Designing a minibinder against a transketolase-like domain

A tyrosine on a strand of the target lay at the heart of the binding site, touched by a strand and both helices of the starting minibinder. The target was a transketolase-like pyrimidine-binding domain-containing protein from a marine metagenome. All structures and outcomes described here were computed, and none came from an experiment.

Target sequence: MGICEQSIISVASGMALEGLKPWIYTITPFLIERPFEQIKLDIDQQNVNVNLVGFADYPTLGPTHTEINAKKMMKLFNNIESFFPSDGDETEKMILQAYEREGPSFISLKSDPTLTRSITGTK

Starting binder, 79 residues: GRSIDIFTVLGIPLIHFENEDNPEEDQIIIPYPKKSKKSKAAAKELLIAFAREVLKGKTPSEIAKFLEEFLKKMEKELQ

A model of the two together, with the target as the first chain:
């Protein structure tokens, strides 16, 4: 009850100021829309090492629509670098890029339809 | 309701904010040490495993359970 998206952003920012590099993962609207002001003030303006990871498959409009909205919102930030990988290889590459980066990042993740159904015998 | 689980492996705390009613709304914090050589290889391995589970369409709640088990296995292998 007492934990909200704004509090989580503040906790993560505090961890980054203490020398950690926290990664926050949840569905994209809860991650970037609900705590937008806290992201701007605590992460972007302070330029701290927090990595935001949004799951784009949810809500019901699907990852294409969710990512279009996220791209528009993320343009409002100055220091947060945004990553929108298109497949599994780019996903792994960009997560490692964000890990090595100095400064805040946002990474949009989504499921790969070819992997969400186990199709044995086709490989 | 909501609950908080904290799990630590290799000095890396995993903080899981569980929403039992809506598992899609779970939140996970993984605060890695910045520039630590000892945890760097483990951090990369964990992040790649995490990414692969997301690509398979796992919910945040399912990913939290996977990461906890993955970290336990890594800890045993280092002993």
């Amino acid at each position: 009850m007492g934990i909200c998206e704004q509090s989580i952003i503040s906790v993560a920012s505090g961890m980054a100021l203490e020398g950690l590099k926290p990664w926050i993962y949840t569905i994209t609207p809860f991650l970037i829309e609900r705590p937008f002001e806290q992201i701007k003030l605590d992460i972007d303006q302070q330029n701290v090492n927090v990595n935001l990871v949004g799951f784009a498959d949810y809500p019901t409009l699907g990852p294409t629509h969710t990512e279009i909205n996220a791209k528009k919102m993320m343009k409002l930030f100055n220091n947060i670098e945004s990553f929108f990988p298109s497949d599994g290889d780019e996903t792994e590459k960009m997560i490692l890029q964000a890990y090595e980066r100095e400064g805040p990042s946002f990474i949009s993740l989504k499921s790969d339809p070819t992997l969400t159904r186990s199709i044995t015998g086709t490989k | 309701g909501r609950s908080i689980d904290i799990f630590t492996v290799l000095g890396i705390p995993l903080i899981h904010f569980e929403n039992e009613d809506n598992p899609e709304e779970d939140q996970i914090i993984i605060p890695y040490p910045k520039k630590s050589k000892k945890s760097k290889a483990a951090a990369k391995e964990l992040l790649i495993a995490f990414a692969r589970e997301v690509l398979k369409g796992k919910t945040p709640s399912e990913i939290a359970k996977f990461l906890e088990e993955f970290l336990k296995k890594m800890e045993k292998e280092l002993q």

The binder's third strand formed backbone hydrogen bonds with target Lys21, Trp23 and that tyrosine, Tyr25. Its first helix lay against the target helix bearing Glu92, Leu96 and Tyr99. Each trial was compared with the baseline, the best design up to that point.

Trial 1 put valine in place of Ile48, a first-helix residue resting on target Glu92 and Leu96. The ranking hardly moved, and isoleucine stayed. Valine reached the same partners, suggesting that the extra carbon contributed little.

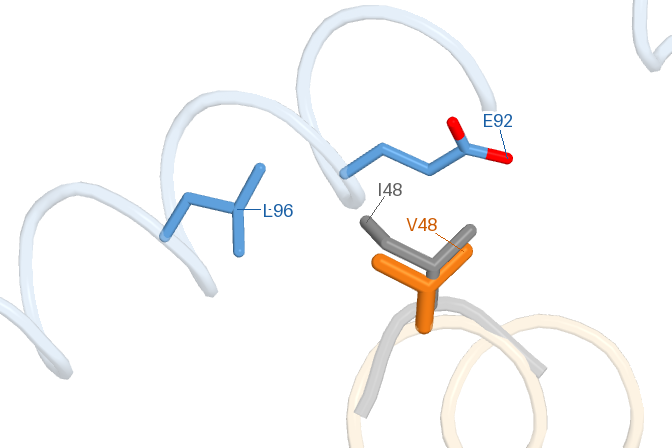
Valine in place of Ile48 beside target Glu92 and Leu96, with the old side chain gray, the new one orange and target residues blue. Here and below, any dashes link polar atoms that lie close in one sampled model; the text goes by what most predictions agree on, which may be fewer bonds.

Trial 2 tested phenylalanine in place of Ile63, which met target Tyr25 from the second helix. The variant scored below the baseline. The ring still touched Tyr25, but binder Ile4 and Phe17 left target Ile3 while binder Arg2 reached target Cys4. The added bulk may have shifted the binder.

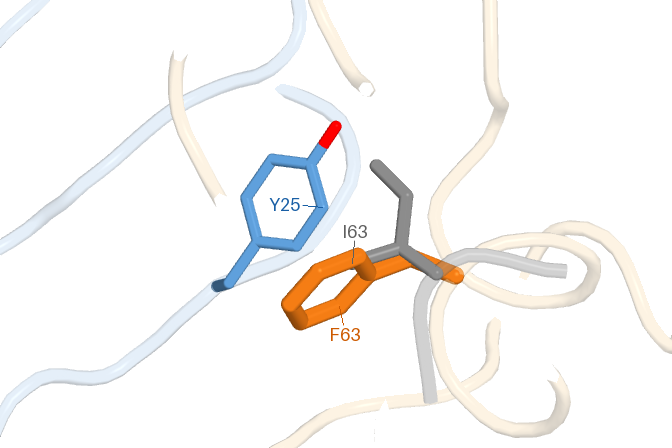
Phenylalanine in place of Ile63, with target Tyr25.

In trial 3, tyrosine took the place of Ile28, a third-strand residue that lay against target Tyr25 and bonded to its backbone. Predicted affinity fell. Both interactions survived, so the contacts did not explain the loss.

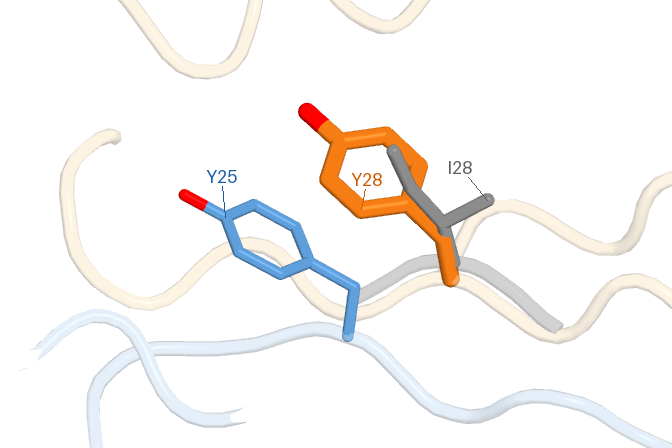
Tyrosine in place of Ile28, with target Tyr25.

Trial 4 introduced methionine in place of Pro33, a loop residue that grazed target Leu20. The design ranked about level and was not kept. Methionine settled against Leu20, and binder Ile29 and Tyr32 gained contacts too, showing that added contact need not improve a prediction.

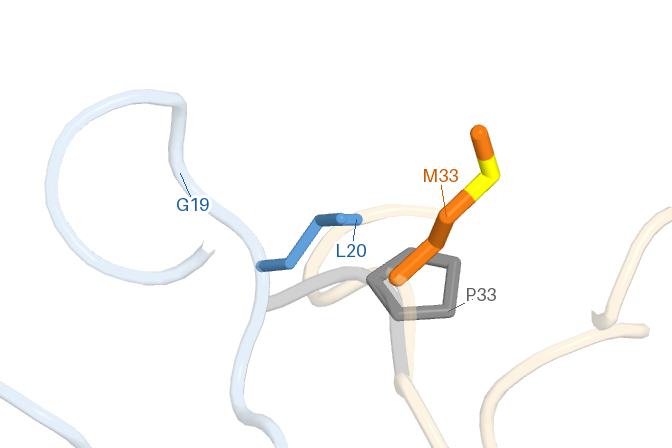
Methionine in place of Pro33, near target Gly19 and Leu20.

Trial 5 put leucine in place of Glu24, which leaned on target Tyr58 from a loop. Predicted affinity held steady, and glutamate remained. Leucine only brushed target Thr26 and Ile27, so the Tyr58 contact appeared dispensable.

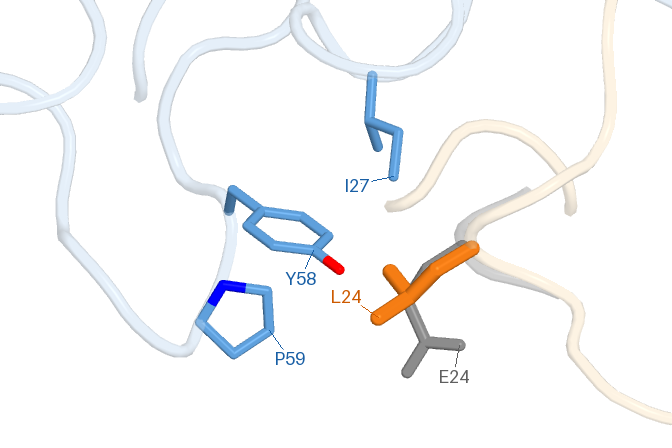
Leucine in place of Glu24, near target Ile27, Tyr58 and Pro59.

Trial 6 tested lysine in place of Leu47, a first-helix residue nestled among target Trp23, Ile95 and Tyr99. The result was a predicted loss. The binder could no longer be placed reliably on the target, probably because burying a charge among these nonpolar groups was costly.

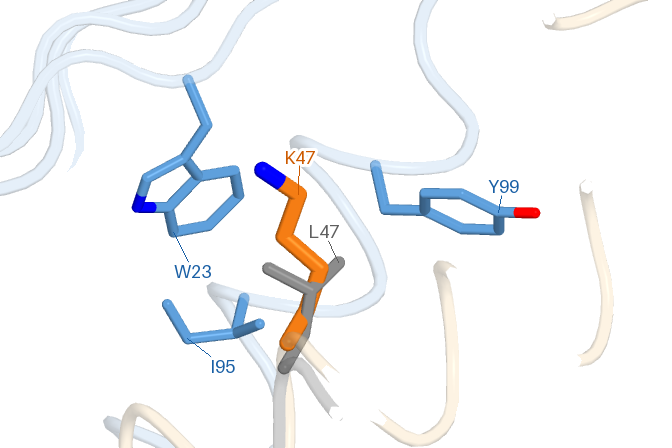
Lysine in place of Leu47, with target Trp23, Ile95 and Tyr99.

Trial 7 combined valine in place of Pro31, which touched target Met15 from the third strand, with lysine in place of Pro60, which touched target Tyr25 from the second helix. The pair ranked higher than the starting design and became the baseline. Valine added target Leu20 and lysine added target Thr26, while binder Lys34 met target Gly19 and binder Ile63 left Tyr25. Valine generally suits a strand better than proline does, but neither mutation was tested alone.

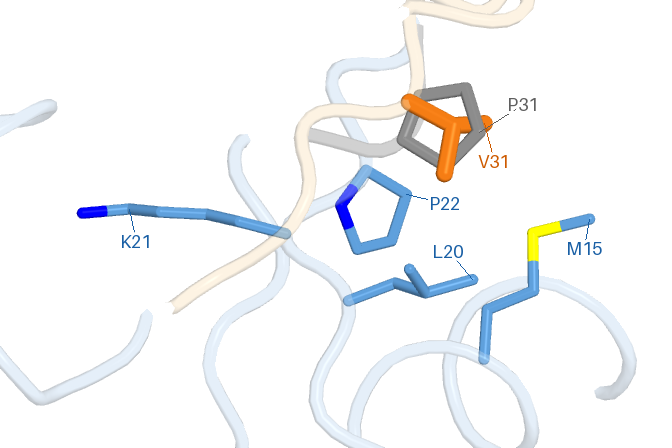
Valine in place of Pro31, with target Met15, Leu20, Lys21 and Pro22.

Trial 8 put leucine in place of first-strand Arg2, which hydrogen-bonded to the backbone of target Ile3, and tryptophan in place of second-strand Phe17, which covered target Ile3 and Ile8. The ranking was much the same, and neither was retained. Leucine found no lasting partner and tryptophan kept only Ile8. A new hydrogen bond from binder Tyr32 to target Trp23 may have compensated.

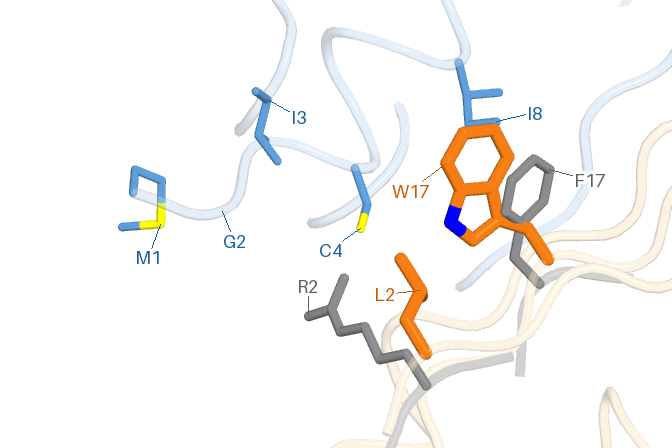
Leucine in place of Arg2 and tryptophan in place of Phe17, near target Ile3, Cys4 and Ile8.

Trial 9 paired glutamate in place of third-strand Gln27 with leucine in place of first-helix Phe50. The glutamine had touched target Ile8 and Thr26, and the phenylalanine target Tyr25 and Val53. This design ranked lower. Glutamate merely skimmed Tyr25 and Thr26, leucine lost Val53, and binder Lys34 lost a backbone hydrogen bond to target Gly19. Looser packing at either mutated position could have been responsible.

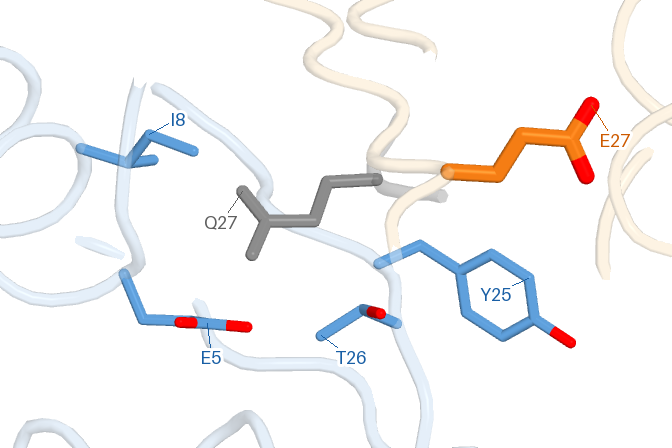
Glutamate in place of Gln27, with target Glu5, Ile8, Tyr25 and Thr26.

Trial 10 tried tyrosine in place of Arg2, the backbone partner of target Ile3. It scored alongside the baseline and was set aside. Tyrosine just grazed target Met1, and binder Glu24 reached target Phe30. As in trial 8, the arginine's hydrogen bond seemed expendable.

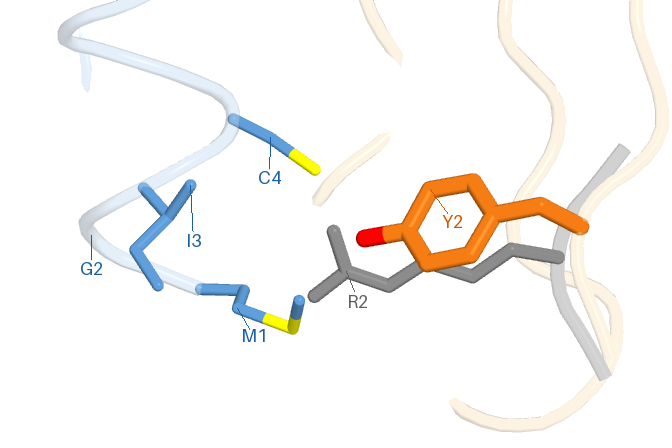
Tyrosine in place of Arg2, near target Met1, Gly2, Ile3 and Cys4.

Trial 11 put aspartate in place of Asn19, a second-strand residue without a stable target contact. Predicted affinity rose, and the mutation joined the baseline. Aspartate had no steady partner either, although binder Leu47 regained target Ile95 and binder Lys34 lost its backbone bond to target Gly19. These shifts offered no clear explanation.

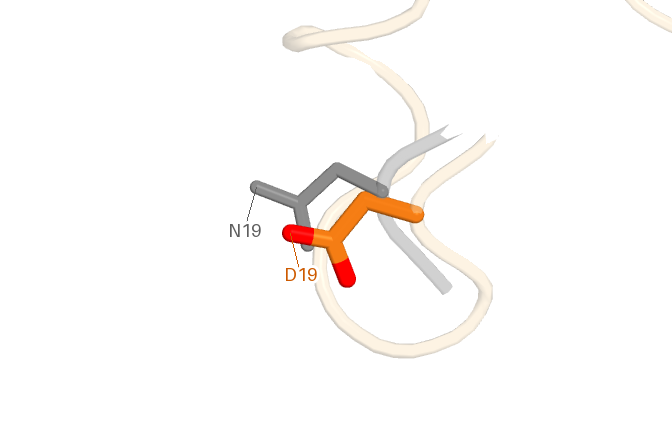
Aspartate in place of Asn19, with no target residue near enough to draw.

Trial 12 tested alanine in place of Leu55, a first-helix residue that rested on target Thr91 and shared a backbone hydrogen bond with target Asp112. It scored below the baseline. The bond persisted, but the Thr91 contact disappeared, as did the salt bridge from binder Lys40 to target Glu100. New contacts elsewhere apparently could not replace the larger nonpolar side chain.

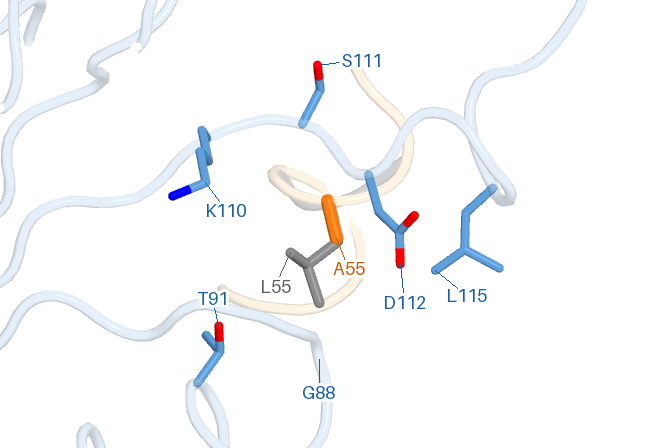
Alanine in place of Leu55, with target Gly88, Thr91 and Asp112.

Trial 13 introduced leucine in place of Glu18, a second-strand residue lacking a steady partner, and alanine in place of Lys44. From the first helix, that lysine had stretched over target Leu96 and Tyr99 and paired with target Glu100. Predicted affinity fell. Leucine made no lasting contact, and alanine scarcely reached Leu96. Losing lysine's packing and salt bridge was the likelier cause, though the mutations were not separated.

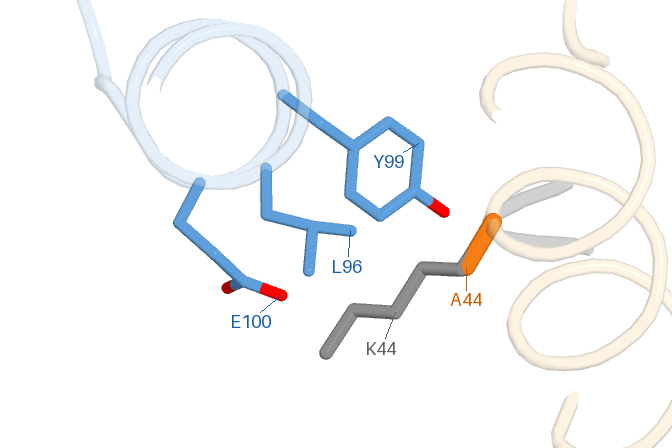
Alanine in place of Lys44, with target Leu96, Tyr99 and Glu100.

Trial 14 put phenylalanine in place of Tyr32, a third-strand residue that bonded to the backbone of target Lys21 and lay against target Trp23 and Tyr99. The predicted gain was large, and the mutation was carried forward. Those contacts remained, binder Ile4 returned to target Ile3, and binder Lys35 reached Tyr99 and the backbone of target Glu100. Removing the hydroxyl plausibly let the ring sit among aromatic neighbors without the cost of burying a polar group.

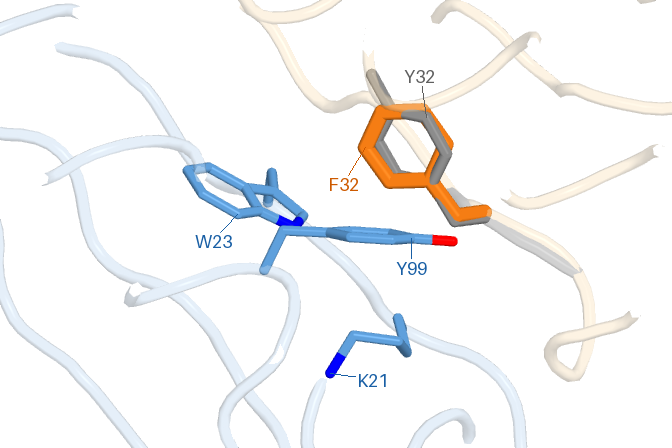
Phenylalanine in place of Tyr32, with target Lys21, Trp23 and Tyr99.

Trial 15 used valine in place of both Arg2, then touching target Gly2, and Phe50, then touching target Tyr25, Val53 and Ile95. The design ranked far lower. Binder Val2 hardly met Gly2, Val50 held no steady contact, and Lys35 slipped off target Tyr99. Because other replacements of Arg2 had been tolerated, the missing Phe50 ring was the more probable cause, consistent with trial 9.

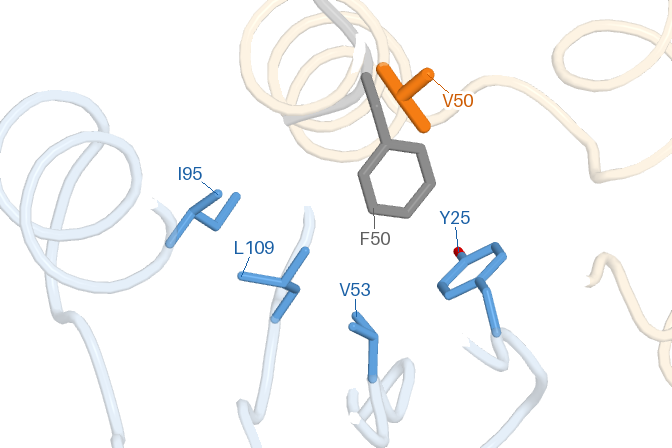
Valine in place of Phe50, with target Tyr25, Val53, Ile95 and Leu109.

Trial 16 combined arginine in place of Glu18, still without a stable partner, with isoleucine in place of Gln27, then touching only target Thr26. The pair scored above the baseline and was kept. Isoleucine reached target Ile8 as well as Thr26, while arginine made no lasting contact. A branched, nonpolar side chain probably suited this strand position, although the charge reversal at position 18 may also have contributed.

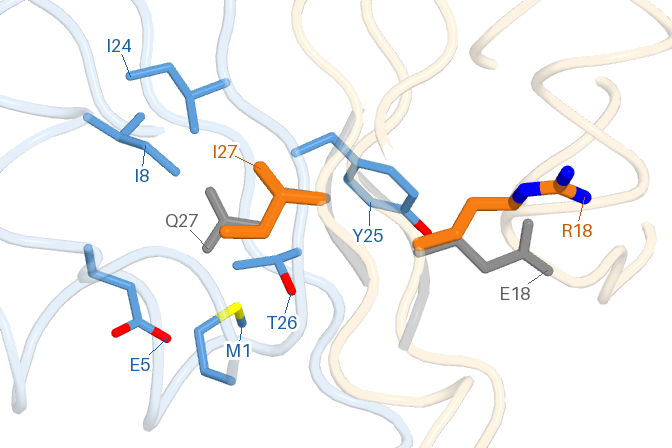
Isoleucine in place of Gln27 and arginine in place of Glu18, near target Glu5, Ile8 and Thr26.

This design was the best overall and ranked far higher than the start, with a confidently predicted interface. It carried Arg18, Asp19, Ile27, Val31, Phe32 and Lys60.

Final binder: GRSIDIFTVLGIPLIHFRDEDNPEEDIIIIVFPKKSKKSKAAAKELLIAFAREVLKGKTKSEIAKFLEEFLKKMEKELQ

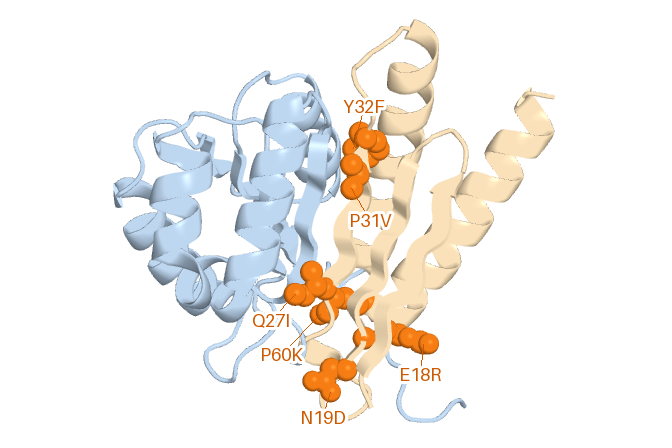
The final complex, with the target pale blue, the binder pale orange and the mutated side chains as orange spheres.

The predictions favored a binder that paired its third strand with the target backbone from Lys21 to Tyr25 and presented nonpolar side chains along it. Phenylalanine at binder position 32, against target Trp23 and Tyr99, had the clearest support. Isoleucine at 27 and valine at 31 each came with a second mutation in a higher-ranking design. On the first helix, the predictions favored leucine at 47 and 55, and probably phenylalanine at 50 and lysine at 44 opposite target Glu100. Aspartate at 19 helped for unclear reasons, while binder positions 2, 24, 33 and 48 tolerated the replacements tried. The changes to avoid, by these predictions, were a charge at 47, shorter side chains at 44, 50 or 55, aromatic rings at 28 or 63 beside target Tyr25, and possibly glutamate at 27.